Client: The target is an N-acetyltransferase domain-containing protein.

Target sequence: MITNLHWTIPPILQGIHVTLEPLQREHGQELLAAASDGELWNLWYTTVPGPETVRGYIAKAMQDREAGTAMPFLVRNAAGDPVGSTRFFRMDPLIPSLELGYTWYSQRVQRTALNTEAKRLLLGHAFDAMGCSVVELRTHVFNQRSRRAIERLGANFDGVLRRQMRMADGHLRDTAVYSILDNEWPTIRRHLDFKLEHGVAP

Starting minibinder: GRLEREFEELERMRRHADRVLKDITKNFAAVLDDFFARAGGGAEATDELIEILEIYGARFAAFARLYRRLRRLRRRLEREAAEAS

The two are predicted to dock like this:
Amino acid sequence: MITNLHWTIPPILQGIHVTLEPLQREHGQELLAAASDGELWNLWYTTVPGPETVRGYIAKAMQDREAGTAMPFLVRNAAGDPVGSTRFFRMDPLIPSLELGYTWYSQRVQRTALNTEAKRLLLGHAFDAMGCSVVELRTHVFNQRSRRAIERLGANFDGVLRRQMRMADGHLRDTAVYSILDNEWPTIRRHLDFKLEHGVAP
Amino acid sequence: GRLEREFEELERMRRHADRVLKDITKNFAAVLDDFFARAGGGAEATDELIEILEIYGARFAAFARLYRRLRRLRRRLEREAAEAS
Repeated sequence: MITNLHWTIPPILQGIHVTLEPLQREHGQELLAAASDGELWNLWYTTVPGPETVRGYIAKAMQDREAGTAMPFLVRNAAGDPVGSTRFFRMDPLIPSLELGYTWYSQRVQRTALNTEAKRLLLGHAFDAMGCSVVELRTHVFNQRSRRAIERLGANFDGVLRRQMRMADGHLRDTAVYSILDNEWPTIRRHLDFKLEHGVAP
Repeated sequence: GRLEREFEELERMRRHADRVLKDITKNFAAVLDDFFARAGGGAEATDELIEILEIYGARFAAFARLYRRLRRLRRRLEREAAEAS
């Protein structure tokens, strides 16, 4: 079998701090509630949906899921409150590979155990269930917060793709590219499990 | 006080876990219904069914682990409440 059913059945990923569930057409208000904590849509280098863009954001996410190229998630905290979104995308079952991105969290949950557990569950699913050989992480070259978060995971810096995409405001983005390989995942898994067992390091 | 807030938060966590488990159960039924509506009886169909069962079996096992952790947290809070009285 070239592709297993994990590539077609979107997961629900459940931890103690976080639930990652498939994003649905009906989640517009929940996404807005999550994004309104910090008004995240005002950051010039991100793609966080706001009041005027959330419908299109969801419609595109659903289209990409139906095409088999993405698995978008709604992120909930342990109590079930919506606190963000994340996504597998650029999914290629022949390599096999995917990109983990479109990741944003409400300000109140940033840099918490929720973030660490979400990464643990998503990377675990990509490597251990979907059998990915590589997971990519990309971000705007000037998004220093995202770059530091990716580097803290132990991802390899692969380089900068110049003028990689045009952003909604019209600027051309340079994109920092990182990757995690399947043979690196067991060590990264141990690192994340240690953080979850002992709390988030300062 | 603090213990009351922690019990309330644990109750919210349990209710949320229950809702997600119910959703996974509905999704499993829908996936099985789709499989049985279209699949034949050959070896390839049997392999697909086995994979579906393994996927959802792993999901339910993850929930068993979650509920065991919630139970442990509750027992700890109950001990703290007894010691505070």

Consultant: Every structure and binding outcome discussed here is computed rather than measured.

Client: What does Leu70Phe do in the binder's second helix?

Consultant: Predicted affinity is essentially unchanged, so leucine stays. It only grazes target Ile16, whereas the larger phenylalanine packs against it, apparently without benefit.

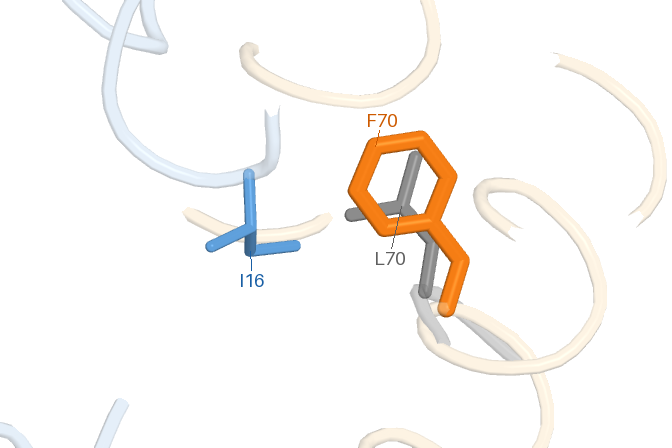
Leu70Phe beside target Ile16, with the old side chain gray, the new one orange and target residues blue. Only one of the repeated predictions is pictured each time, with dashes for its possible hydrogen bonds; the text counts only contacts that most of the models share.

Client: And Arg12Trp, in the first helix?

Consultant: It is predicted to destabilize the complex greatly and is dropped. Arginine rests against target Ala79 and forms a salt bridge with target Asp81. Trading that charge for a bulky ring may be responsible, but the candidate cannot be placed reliably.

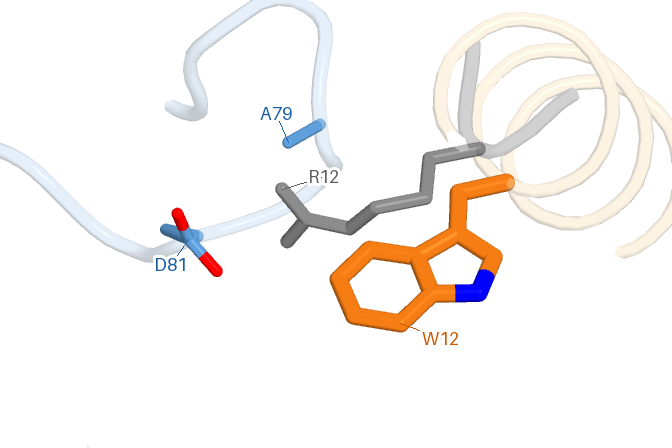
Arg12Trp with target Ala79 and Asp81.

Client: What about Met13Leu with Glu51Tyr, one in each helix?

Consultant: This candidate is far inferior to the start by the score. Binder Met13 normally meets target Ala78, while binder Glu51 lies against target Asn4 and Leu5, hydrogen-bonding to the latter's backbone. The new binding arrangement is uncertain, and neither replacement can be blamed alone.

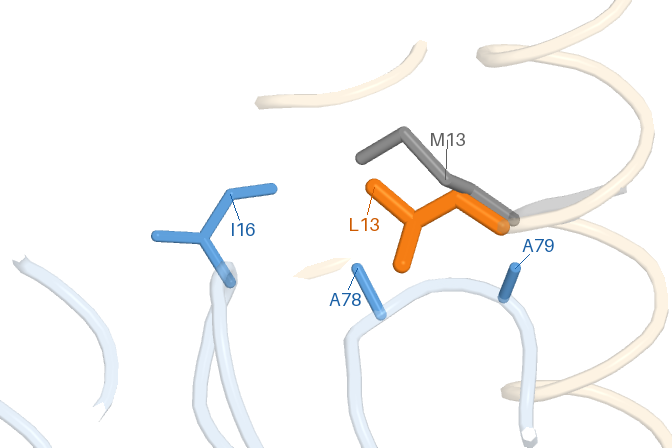
Met13Leu overlaid on the earlier design's pose, with target Ile16, Ala78 and Ala79.

Client: How does His16Asn with Leu66Gln fare?

Consultant: It is level with the start by the score, so neither is kept. Asparagine preserves histidine's hydrogen bond to target Thr19 and adds one to the target's Ala78 backbone, but loses target Arg76. Glutamine exchanges leucine's packing on target Gln14 and Ile16 for a backbone hydrogen bond at target Gly15. Gains and losses may cancel.

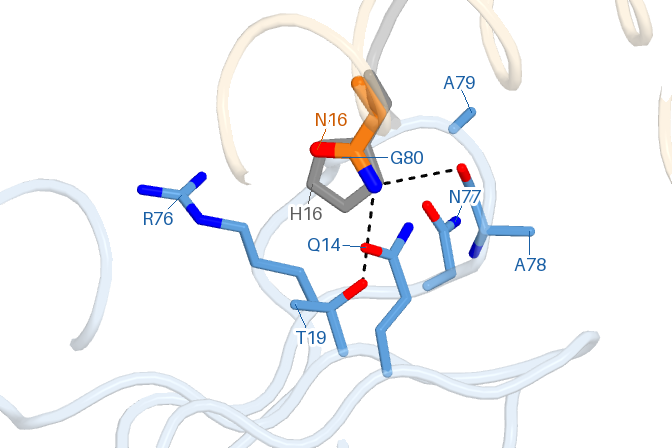
His16Asn with target Thr19 and Arg76 through Gly80.

Client: Suppose Leu66Gln comes with Glu51Gln instead?

Consultant: Predicted affinity rises, making this the best design so far. Binder Gln51 hydrogen-bonds to the backbone of target Thr3 as well as Leu5, plausibly because an amide can donate hydrogen bonds where a carboxylate cannot. Binder Gln66 still rests on target Gln14. Both carry forward, though their contributions cannot be separated.

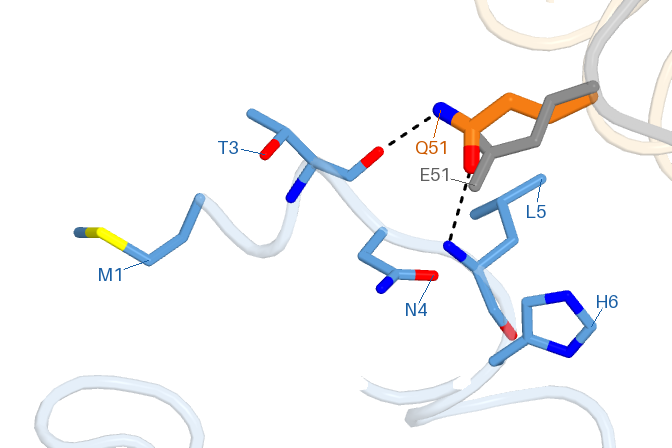
Glu51Gln with target Thr3, Asn4, Leu5 and His6.

Client: What happens with Arg12Leu on that design?

Consultant: Predicted affinity falls, and arginine stays. Leucine still reaches target Ala79 but cannot pair with target Asp81, suggesting that packing alone is insufficient beside this acidic loop residue.

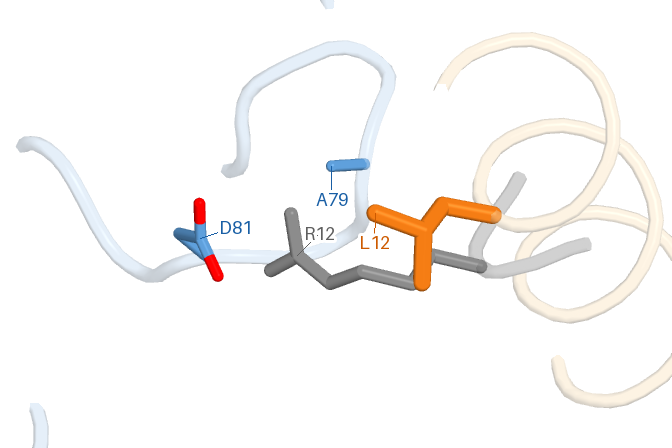
Arg12Leu with target Ala79 and Asp81.

Client: And Ile55Gln, in the second helix?

Consultant: It is predicted to destabilize the complex and is set aside. Isoleucine sits against target Leu5 and His6; glutamine keeps His6 but exchanges Leu5 for target Ala129. Binder Gln51 also loses its bond to target Thr3, and binder Tyr56 leaves target Ile9. A hydrophobic side chain probably holds this region in place.

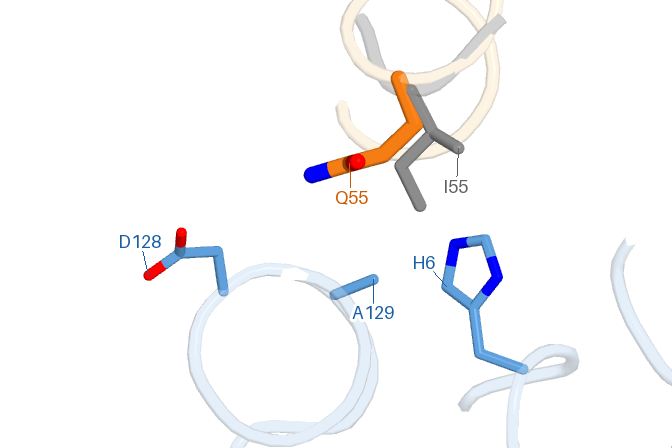
Ile55Gln with target His6, Asp128 and Ala129, the old binder overlaid on the new pose.

Client: What about Arg59Gln, a turn further along?

Consultant: This replacement is predicted to stabilize the complex greatly and joins the best design so far. Arginine hydrogen-bonds to the backbone of target Pro10 and leans on Pro11, while glutamine merely brushes target Pro11 and Ile12. Binder Met13 gains contact with target Ala79. A smaller, neutral residue may let the binder settle better, but the contacts do not explain so large a gain.

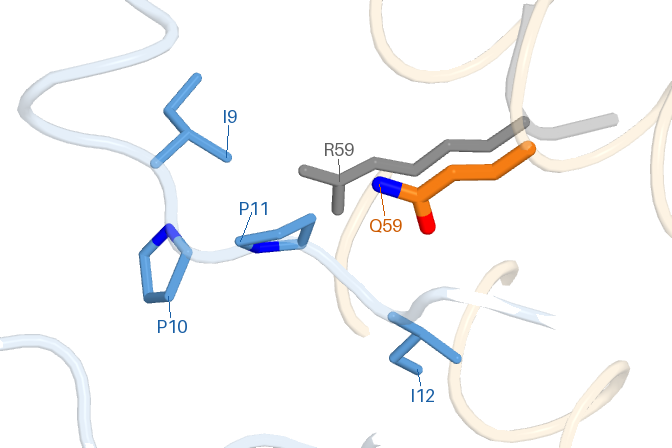
Arg59Gln with target Ile9 through Ile12.

Client: How does His16Gln compare?

Consultant: It is far inferior by the score, so histidine remains. The ring hydrogen-bonds to target Thr19 and nestles against target Arg76, Ala78, Ala79 and Gly80. Glutamine retains only Gly80, and binder Arg12 loses its salt bridge. Since asparagine keeps the Thr19 bond in a tolerated pair, the geometry of the polar group seems important.

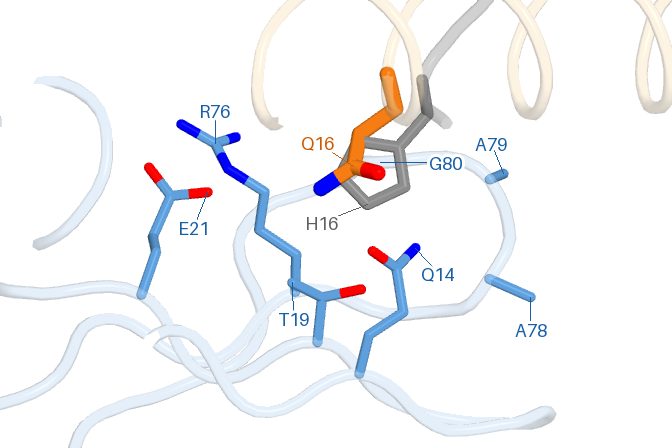
His16Gln with target Thr19, Arg76 and Ala78 through Gly80.

Client: What does Arg69Lys do?

Consultant: Predicted affinity falls sharply, and arginine is retained. It lies against target Ile16, which lysine scarcely reaches. Binder Met13 also loses target Ala79, although binder Gln66 gains a bond to the target's Gly15 backbone. With charge conserved, arginine's length and flat end are the likely advantages.

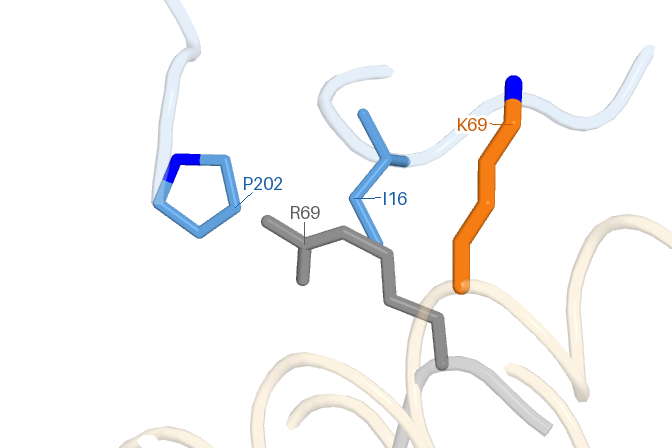
Arg69Lys with target Ile16 and Pro202.

Client: And Asp23Leu, in the first helix?

Consultant: Predicted affinity holds about steady, so it is not adopted. Leucine removes a negative charge near target Glu21 and contacts both that residue and target Ile12. However, binder Val20 loses Ile12, perhaps offsetting the benefit.

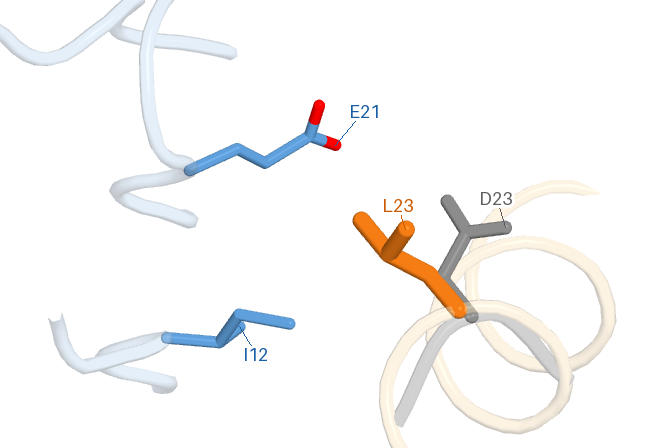
Asp23Leu with target Ile12 and Glu21.

Client: What comes of Phe63Ala, in the second helix?

Consultant: The candidate is superior by the score and becomes the best design so far. Phenylalanine presses against target Gln14, which alanine hardly meets. Binder Val20 now contacts Gln14 instead of target Ile12 and Thr19, and binder Gln59 settles against Ile12. Removing the ring may let its neighbors fit this loop better.

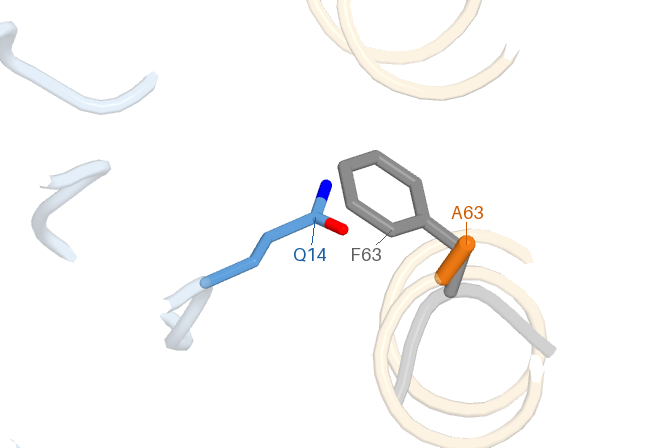
Phe63Ala with target Gln14.

Client: How about Glu9Gln?

Consultant: The score shows no real difference, and glutamate stays. Either side chain only skims target Ala79, consistent with a peripheral position, although binder Met13 loses its contact with that alanine.

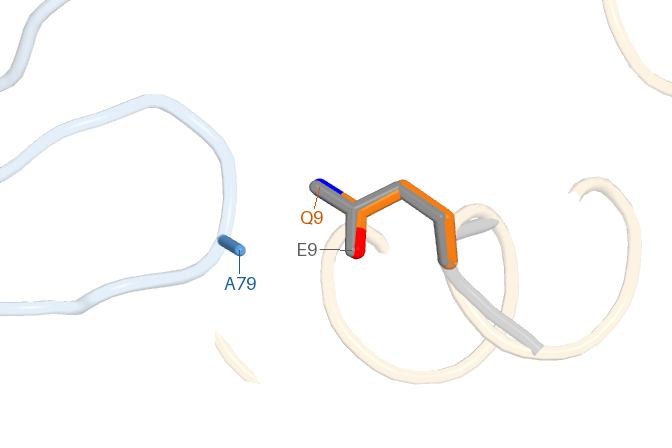
Glu9Gln with target Ala79.

Client: What about Met13Phe together with Ala63Lys?

Consultant: The pair is predicted to destabilize the complex severely, so both are discarded. Phenylalanine contacts target Ala78 and Ala79 as methionine does, and lysine adds a hydrogen bond to target Gln14. Yet binder Ile55 loses target Ile9, and binder Gln59 loses target Ile12. Added bulk at either position could be disturbing the fit.

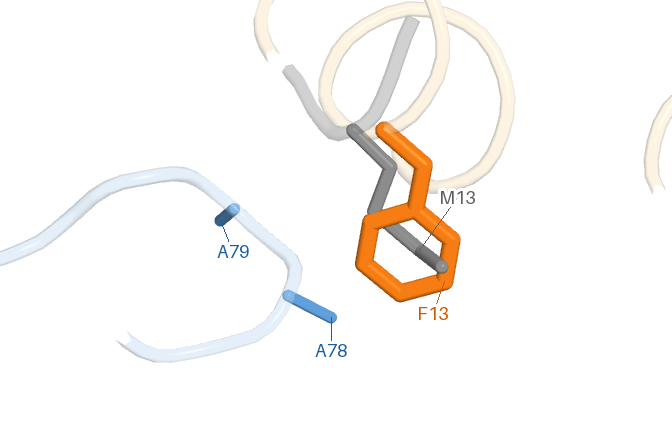
Met13Phe with target Ala78 and Ala79.

Client: And Ala17Val, in the first helix?

Consultant: Predicted affinity barely moves, so alanine remains. It lies just within reach of target Gln14, while valine finds no lasting partner. Binder His16 loses target Ala78 and binder Gln59 loses target Ile12, at no evident cost.

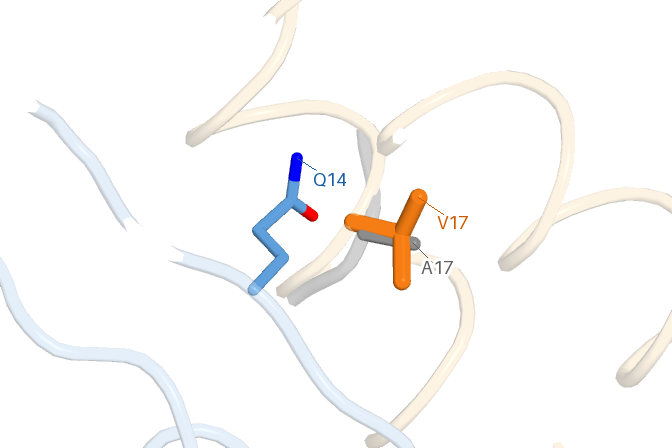
Ala17Val with target Gln14.

Client: How does Arg12Lys with Lys26Arg fare?

Consultant: It roughly ties with the best design so far by the score, and neither replacement is kept. Binder position 26 has no persistent target contact either way. Binder Lys12 keeps target Ala79 but lacks the salt bridge to target Asp81. Given the leucine and tryptophan results, positive charge may matter more here than the bridge itself.

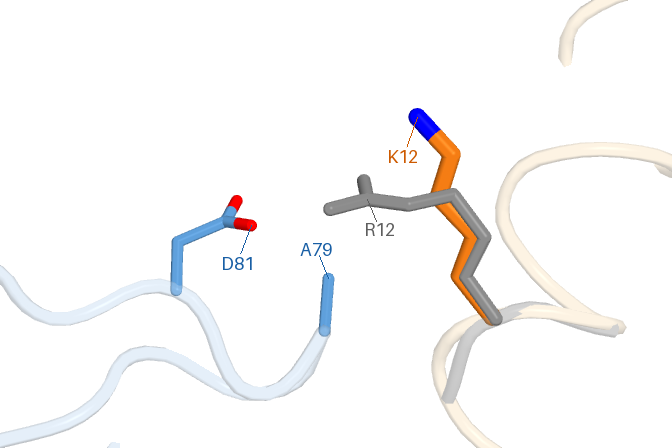
Arg12Lys with target Ala79 and Asp81.

Client: Which design is best overall?

Consultant: The one carrying Glu51Gln, Arg59Gln, Phe63Ala and Leu66Gln. It is far superior to the start by the score, with a confidently predicted interface.

Final sequence: GRLEREFEELERMRRHADRVLKDITKNFAAVLDDFFARAGGGAEATDELIQILEIYGAQFAAAARQYRRLRRLRRRLEREAAEAS

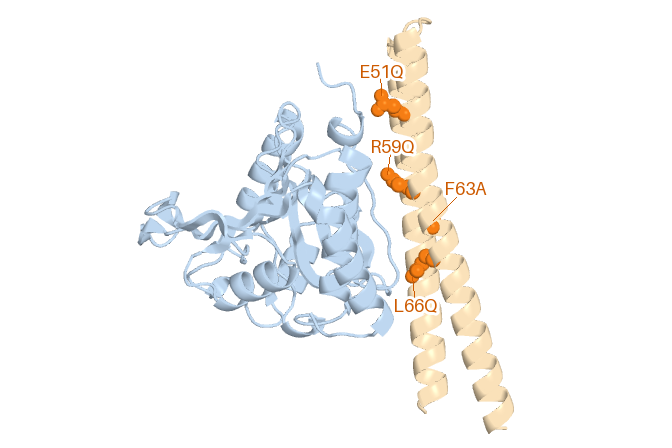
The final complex, with the target pale blue, the binder pale orange and side chains that differ from the start as orange spheres.

Client: What does this target want from a binder?

Consultant: On the binder's first helix, the predictions favor a positive residue at 12 near target Asp81, methionine at 13 against target Ala78 and Ala79, and histidine at 16 bonding to target Thr19. Hydrophobic binder residues Val20 and Ile24 cover target Gln14 and Ile12.

On the second helix, they favor isoleucine at 55 against target Leu5, His6 and Ile9, and arginine at 69 against target Ile16. Glutamines at 51 and 66 are favored as a pair, meeting the target's N-terminal backbone and Gln14. Facing the target loop around Ile12 and Gln14, smaller neutral residues do better: glutamine at 59 and alanine at 63.

The predictions argue against hydrophobic replacements at binder position 12, glutamine at 16 or 55, lysine at 69, and enlarging 13 and 63 together.